Designing a nanobody against a cupin domain

A phenylalanine on a beta strand, with a leucine, a valine and a cluster of charged side chains nearby, marks our site on the target, a cupin type-2 domain-containing protein from Burkholderiaceae.

The target: MSELAIDKPGFFKKDELPTQVNQAQMVQQLLTGRNGMVVWSKIKAGTFTAAHTHHNEQITWVISGRMDFRLGDEKRTCVAGDLLLIPGNVEHEVLYVDECEIIEFFTPPRLDLFPAAAHSVFGI

The starting nanobody: QVQLVESGGGLVQAGGSLRLSCAASGRTSSIYAMGWFRQAPGKEREFVAAIFWSGGSTYYADSVKGRFTISRDNAKNTVYLQMNSLKPEDTAVYYCAANVKSTGTVTSPEQYNYWGQGTQVTVSS

Modelled complex:
Amino acid sequence: MSELAIDKPGFFKKDELPTQVNQAQMVQQLLTGRNGMVVWSKIKAGTFTAAHTHHNEQITWVISGRMDFRLGDEKRTCVAGDLLLIPGNVEHEVLYVDECEIIEFFTPPRLDLFPAAAHSVFGI
Amino acid sequence: QVQLVESGGGLVQAGGSLRLSCAASGRTSSIYAMGWFRQAPGKEREFVAAIFWSGGSTYYADSVKGRFTISRDNAKNTVYLQMNSLKPEDTAVYYCAANVKSTGTVTSPEQYNYWGQGTQVTVSS
């Protein structure tokens, strides 16, 4: 992972951002500032993220595909064009029924998505 | 740390039904999903169905949709596979599997950490 330069203004193209593959085999590109982060993800059909929480507020924007999403006690099948607001510490889980593409926003940035060596730019 | 024991296999005529059970024991609080796979002689292990432990969402291979139903009893740490309208091509050893990873792909055998010994299902014509 390239060293983060979160205090330097810049112009970016999504396709030129470094690509990473997470534990669930999601193909991701990330751009973070000091106070917010965007993540582009491509996700294989049958992928899941088990019930979890995080303090970061999350907005998920479904670009393509179908996913079964649970927010607290409410379940919905989400499709292209749907947006989800997940306040901090609200339990959620998801099963990606089809191959999906999503864009997600987090505030504050999800430090767990970066190698520990990059965390120093956040003063931790 | 997780042990899985399948039961319920046997010989059945085409069009018949069987119900498989998979009892989980040990560190079962670590399970996020359980699934069924099957393997016919000379073939690769094939995904059949999976169920998520917390929310109960299910996912099925296309070849079994509408005929097979996966369900669970969390109090007994047991997963069931109800197999209806059985066909000779359903003949295989059926394996129960458990995933202790918080994320993954339910159709990929490598995502499952624990496996049972298997139970034979034979569907005669």
């Amino acid at each position: 992972m390239s060293e983060l330069a979160i205090d330097k203004p810049g112009f970016f193209k999504k396709d030129e951002l470094p690509t990473q593959v997470n534990q669930a085999q999601m193909v991701q590109q990330l751009l973070t500032g000091r106070n917010g982060m965007v993540v582009w993800s491509k996700i294989k059909a049958g992928t899941f993220t088990a019930a979890h929480t995080h303090h970061n507020e999350q907005i998920t924007w479904v670009i393509s595909g179908r996913m079964d999403f649970r927010l607290g006690d409410e379940k919905r099948t989400c499709v292209a064009g749907d947006l989800l607001l997940i306040p901090g510490n609200v339990e959620h889980e998801v099963l990606y029924v089809d191959e999906c593409e999503i864009i997600e926003f987090f505030t504050p940035p999800r430090l767990d998505l970066f190698p520990a060596a990059a965390h120093s730019v956040f003063g931790i | 740390q997780v042990q899985l024991v399948e039961s319920g296999g046997g010989l059945v005529q085409a069009g018949g039904s069987l119900r498989l059970s998979c009892a989980a024991s040990g560190r079962t609080s670590s399970i996020y999903a359980m699934g069924w796979f099957r393997q016919a002689p000379g073939k690769e292990r094939e995904f059949v169905a999976a169920i998520f432990w917390s929310g109960g969402s299910t996912y099925y291979a296309d070849s079994v949709k509408g005929r097979f139903t996966i369900s669970r009893d969390n109090a007994k740490n047991t997963v069931y596979l109800q197999m209806n309208s059985l066909k000779p091509e359903d003949t295989a050893v059926y394996y129960c599997a458990a995933n202790v990873k918080s994320t993954g792909t339910v159709t990929s055998p490598e995502q499952y950490n624990y496996w049972g010994q298997g139970t034979q299902v034979t569907v005669s014509s």

Every structure and binding outcome here is a prediction, with no experimental measurement behind it. Numbering runs sequentially along each chain, not by an antibody scheme, and residues belong to the binder unless called the target's. Each candidate is built on and compared with the reference, the best design so far.

We begin in CDR2, where Phe52 rests against target Phe48 and Leu95. Is there any binding penalty from F52L?

Result: None; the prediction is a large bonus. Leu52 keeps both partners, Ser54 gains a hydrogen bond to target Arg70, and Thr105 trades its bond to target Thr47 for contact with target Gly46. A smaller hydrophobic side chain may let the loops settle better. This becomes the reference.

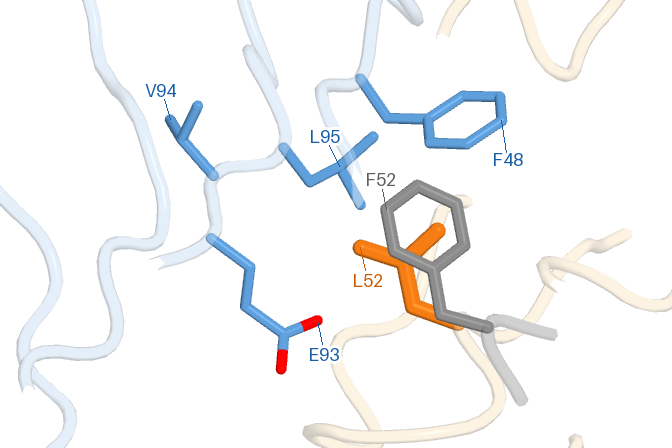
F52L beside target Phe48 and Leu95, with the old side chain gray, the new one orange and target residues blue. Only one of the repeated predictions is pictured each time, with dashes for its possible hydrogen bonds; the text follows the consensus of the predictions, so the two can differ.

Ser57 touches target Asp68 and Leu95. Would S57F make the binder better?

Result: Probably, yes. The modelled ring keeps those contacts and reaches target Phe69, Arg70 and Lys75. Arginine and lysine have long hydrocarbon stems, which plausibly offer it a surface to lie on. We keep the edit.

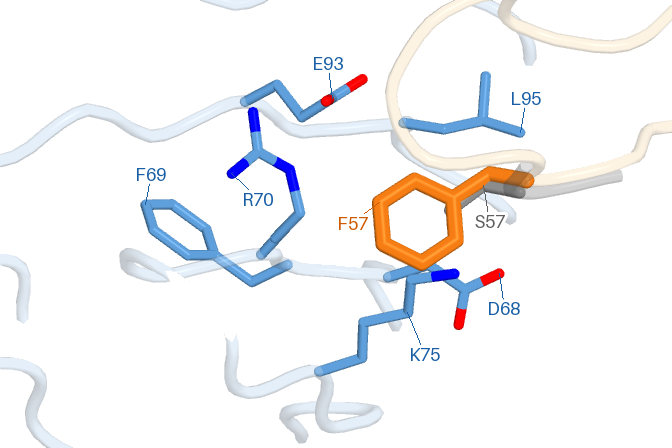
S57F with target Asp68, Phe69, Arg70, Lys75 and Leu95.

Suppose F57V replaces the ring spanning that patch. Would this be a poorer binder?

Result: Yes, a far poorer one is predicted. Val57 touches only target Leu95, and hydrogen bonds from Ser54 to target Glu93 and from Thr103 to target Thr49 disappear. Hydrophobicity without reach seems insufficient, and Phe57 stays.

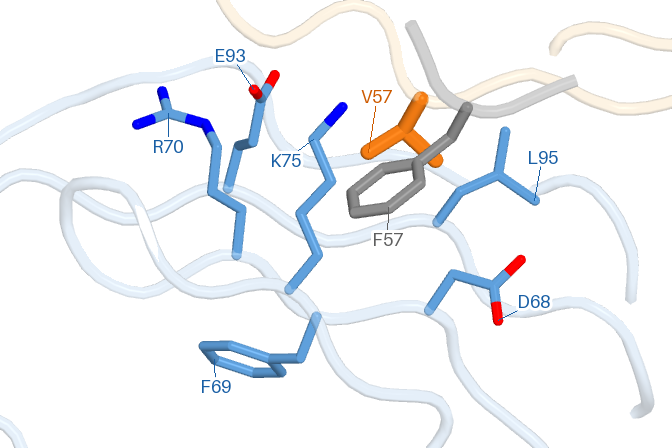
F57V with target Arg70, Lys75 and Leu95.

The backbone of Gly55 hydrogen-bonds to target Lys75 and Glu93, while Val100 in CDR3 has no lasting target contact. Would ordering G55S/V100K give us a better binder than we have now?

Result: Yes, we expect a better one. Ser55 retains the backbone bonds and also leans on target Glu93; Lys100 finds no steady partner. The added packing may help, but neither edit is tested alone, so we cannot assign credit. Both enter the reference.

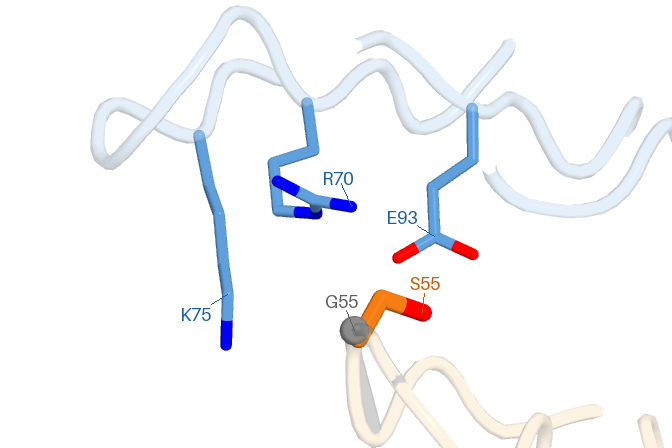
G55S with target Arg70, Lys75 and Glu93.

Lys101 in CDR3 only grazes target Phe48. Any binding penalty from K101R?

Result: None is predicted, and no bonus either. Arg101 brushes target Gln23 and Phe48, probably too lightly to matter. We keep lysine.

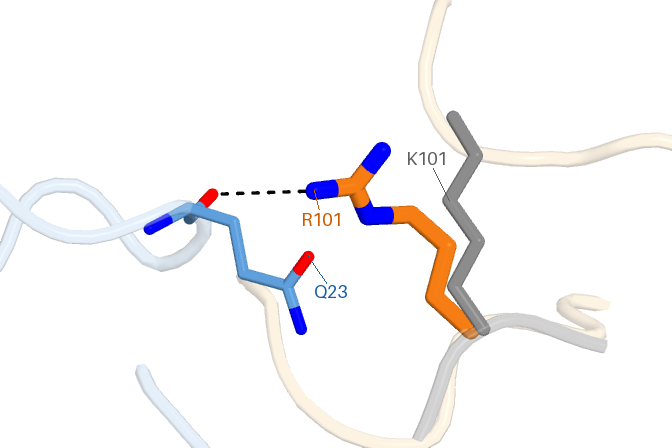
K101R near target Gln23.

Leu52 now lies against target Phe48, and Phe57 covers the patch around target Arg70. Would L52I/F57M make the binder better?

Result: Probably not; it looks worse. Ile52 still meets target Phe48, joined by Tyr32 and Ala33 of CDR1, but Met57 loses target Lys75. A flexible chain may substitute poorly for a flat ring, though this pair alone cannot tell us which edit is responsible. Neither is kept.

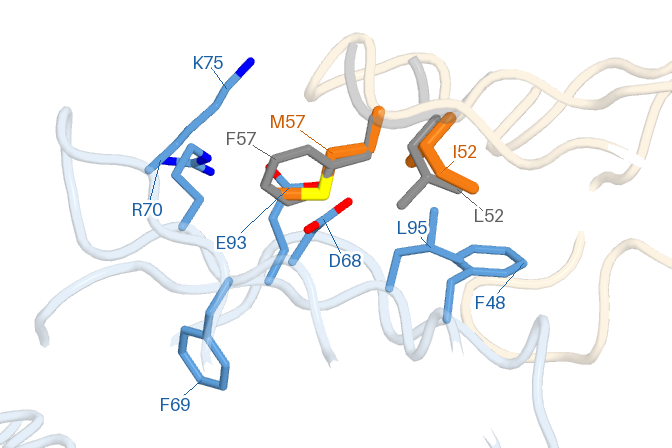
L52I/F57M with target Phe48, Arg70, Lys75 and Leu95.

Further along CDR2, Tyr59 contacts target Ala45, Gly46 and Val97. Suppose F57I/Y59H changes both it and the ring lying on target Arg70. Would the binder become poorer?

Result: Yes, it is computed to be poorer. Ile57 holds only target Asp68 and Leu95, while His59 sits against target Leu95 and Val97. Neighboring contacts rearrange, and Ser54 loses its bond to target Glu93. Losing the ring at 57 is a likely cause, although histidine may contribute. The reference stands.

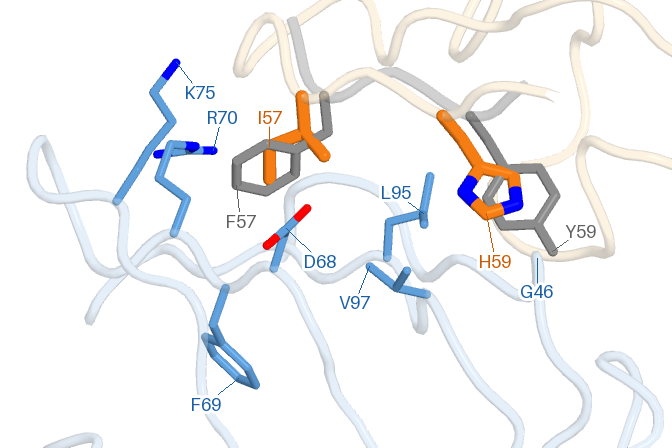
F57I/Y59H with target Gly46, Asp68, Arg70, Leu95 and Val97.

Val106 in CDR3 makes a backbone hydrogen bond with target Gly46 and nestles against that residue and target Phe48. Would ordering V106E give us a better binder?

Result: No, a far worse one is expected. The binder can no longer be placed reliably on the target, so we have no new contacts to read. Burying a charge against a nonpolar surface is the likely cost. Valine stays.

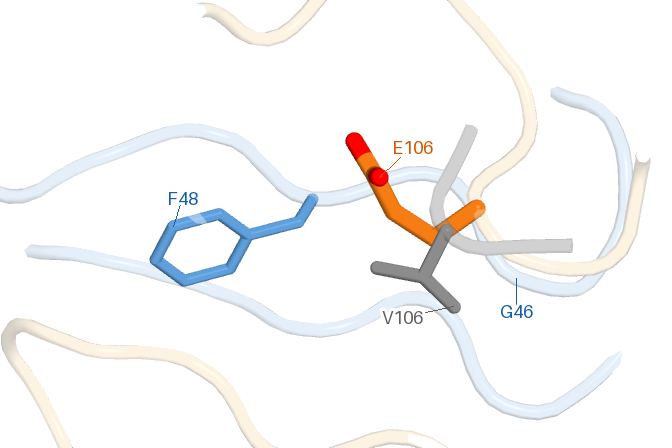
V106E with target Gly46 and Phe48.

Return to Phe57, stretched across the target from Leu95 to Lys75. Any binding penalty from the reversal F57S?

Result: Yes, a predicted penalty. Serine gives up target Phe69, Arg70 and Lys75, and a new bond from Ser55 to target Glu93 apparently cannot compensate. Broad coverage again seems to matter, so we keep the ring.

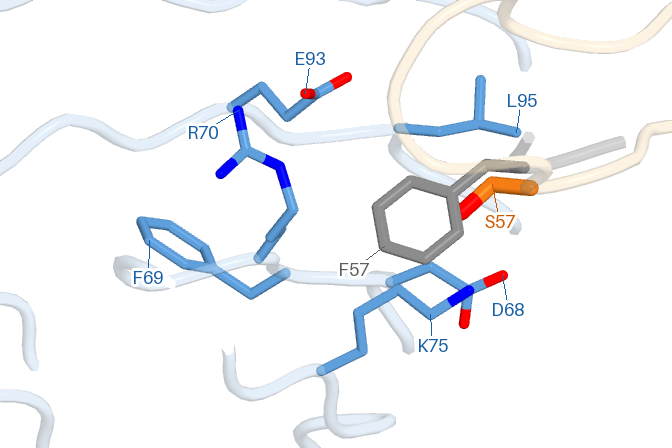
F57S with target Asp68, Phe69, Arg70, Lys75 and Leu95.

Thr103 in CDR3 touches target Ala24 and hydrogen-bonds to target Thr49 and the backbone of target Phe48. Would T103Y improve the binder?

Result: Probably not; it looks unchanged. Tyr103 loses those bonds but bonds to target Gln23 and rests on target Gln23 and Ala24, while Ser55 adds a bond to target Glu93. Gains and losses may cancel. Threonine remains.

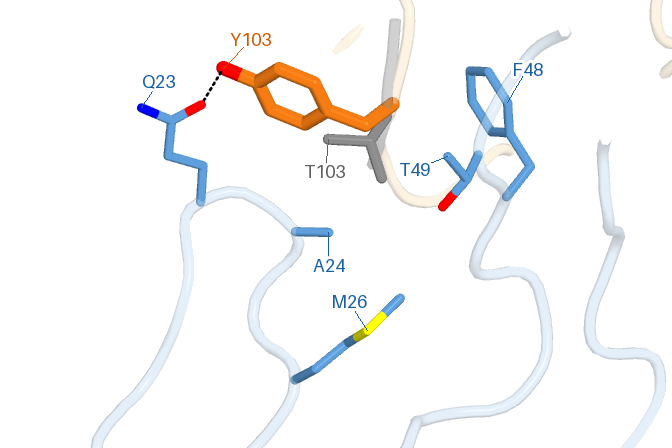
T103Y with target Gln23, Ala24, Phe48 and Thr49.

Lys101 skims target Phe48, and Ser102 pairs backbone to backbone with target Ala50. Suppose K101N/S102N were present. Would we have a poorer binder?

Result: No, it is predicted to be about as good as before. Both contacts persist, presumably because asparagine offers the same backbone and position 101 contributes little. The reference is unchanged.

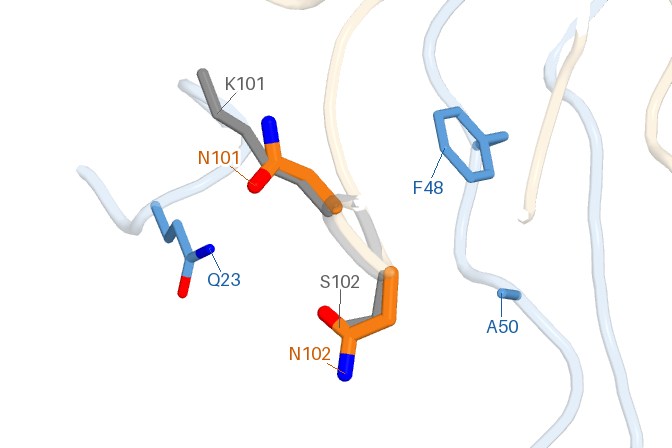
K101N/S102N with target Gln23, Phe48 and Ala50.

Gly104 in CDR3 shares a backbone hydrogen bond with target Phe48. Would ordering G104H get us a better binder?

Result: No, a worse one, by prediction. His104 keeps the bond and presses on target Phe48, as do Tyr32 and Ala33, yet Thr103 loses its bonds to target Phe48 and Thr49. The added side chain may displace its neighbor. We keep glycine.

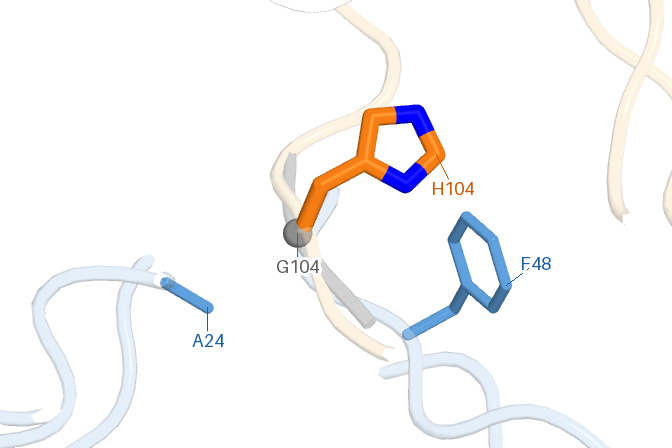
G104H with target Ala24 and Phe48.

Back in CDR2, Leu52 leans on target Phe48. Any binding penalty from L52I alone?

Result: None is computed, nor any bonus. Ile52 keeps that contact, and Tyr32 and Ala33 join it. Either aliphatic shape seems to fit, which points to F57M as the trouble in the earlier pair. Leucine stays.

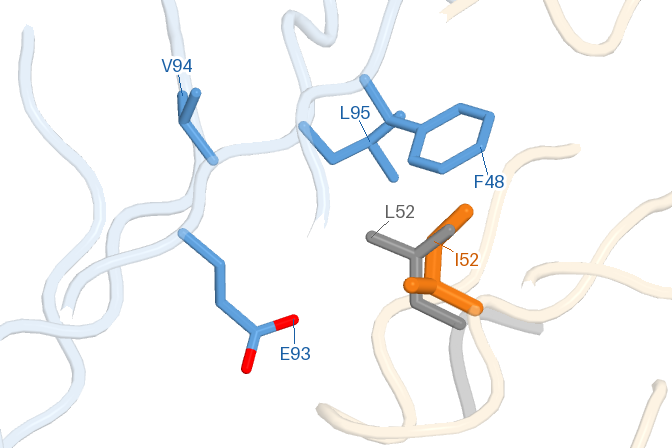
L52I with target Phe48, Glu93 and Leu95.

Consider Gly104 again, its backbone bonded to target Phe48. Would G104V make the binder better?

Result: Probably not; the prediction looks worse. Val104 keeps the bond and adds packing against target Phe48, but despite gains elsewhere, Thr103 again loses its hydrogen bonds. That such different side chains cause the same loss suggests the loop has little room here. Glycine remains.

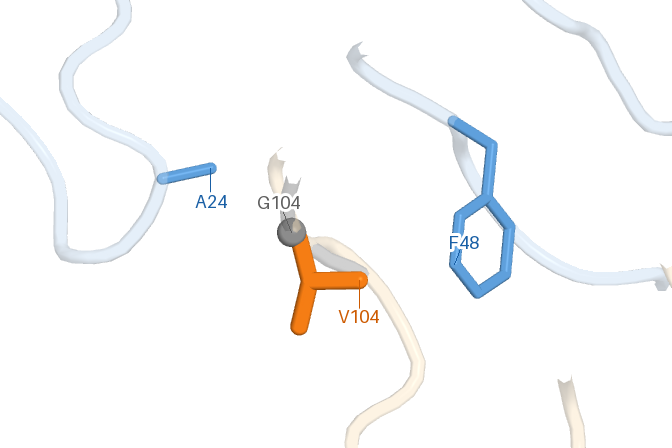
G104V with target Ala24 and Phe48.

Tyr59 lies along target Ala45, Gly46 and Val97. Suppose we make Y59I. Would the binder be poorer?

Result: No, we expect it to be about as good. Ile59 keeps target Val97 and exchanges the other partners for target Leu95, plausibly an even hydrophobic trade. The reference keeps tyrosine.

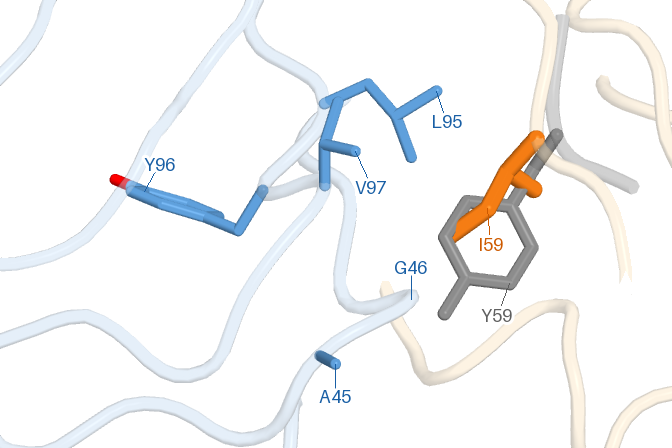
Y59I with target Ala45, Gly46, Leu95 and Val97.

Y59F removes just the hydroxyl from that ring beside target Ala45, Gly46 and Val97. Would ordering it give us a better binder?

Result: No, an equivalent one is predicted. Phe59 has the same partners, suggesting that the hydroxyl is dispensable. We leave the edit out.

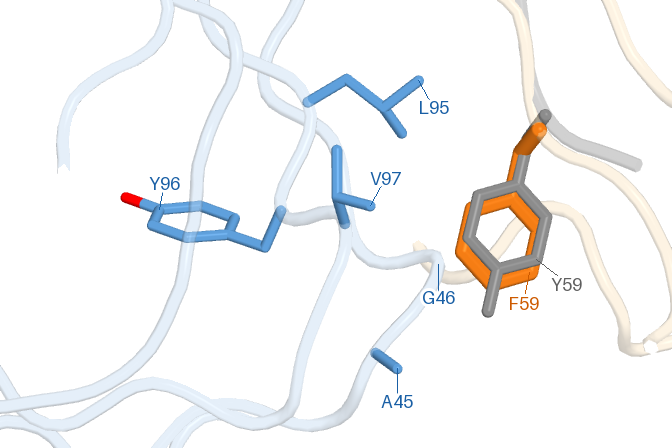
Y59F with target Ala45, Gly46 and Val97.

The best design overall carries F52L/G55S/S57F/V100K. It is predicted to be far better than the start, and its interface is modelled with confidence.

Its sequence: QVQLVESGGGLVQAGGSLRLSCAASGRTSSIYAMGWFRQAPGKEREFVAAILWSSGFTYYADSVKGRFTISRDNAKNTVYLQMNSLKPEDTAVYYCAANKKSTGTVTSPEQYNYWGQGTQVTVSS

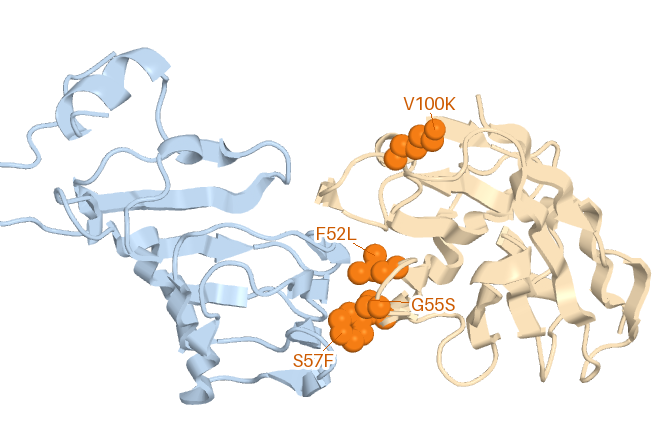
The final complex, with the target pale blue, the binder pale orange and side chains changed from the start as orange spheres.

So what does this target want? In CDR2, the predictions favor leucine or isoleucine at 52 against target Phe48, and phenylalanine at 57 across target Asp68, Phe69, Arg70, Lys75 and Leu95. Ser54 and Ser55 supply hydrogen bonds around target Glu93, though the benefit of Ser55 is seen only together with Lys100. Position 59 accepts tyrosine, phenylalanine or isoleucine beside target Val97.

In CDR3, they favor backbone pairing of positions 102, 104 and 106 with target Ala50, Phe48 and Gly46, with glycine at 104 and nonpolar valine at 106. Positions 101 to 103 tolerate the substitutions tried. The predictions argue against restoring the ring at 52, giving up the ring at 57, adding bulk at 104 or placing a negative charge at 106.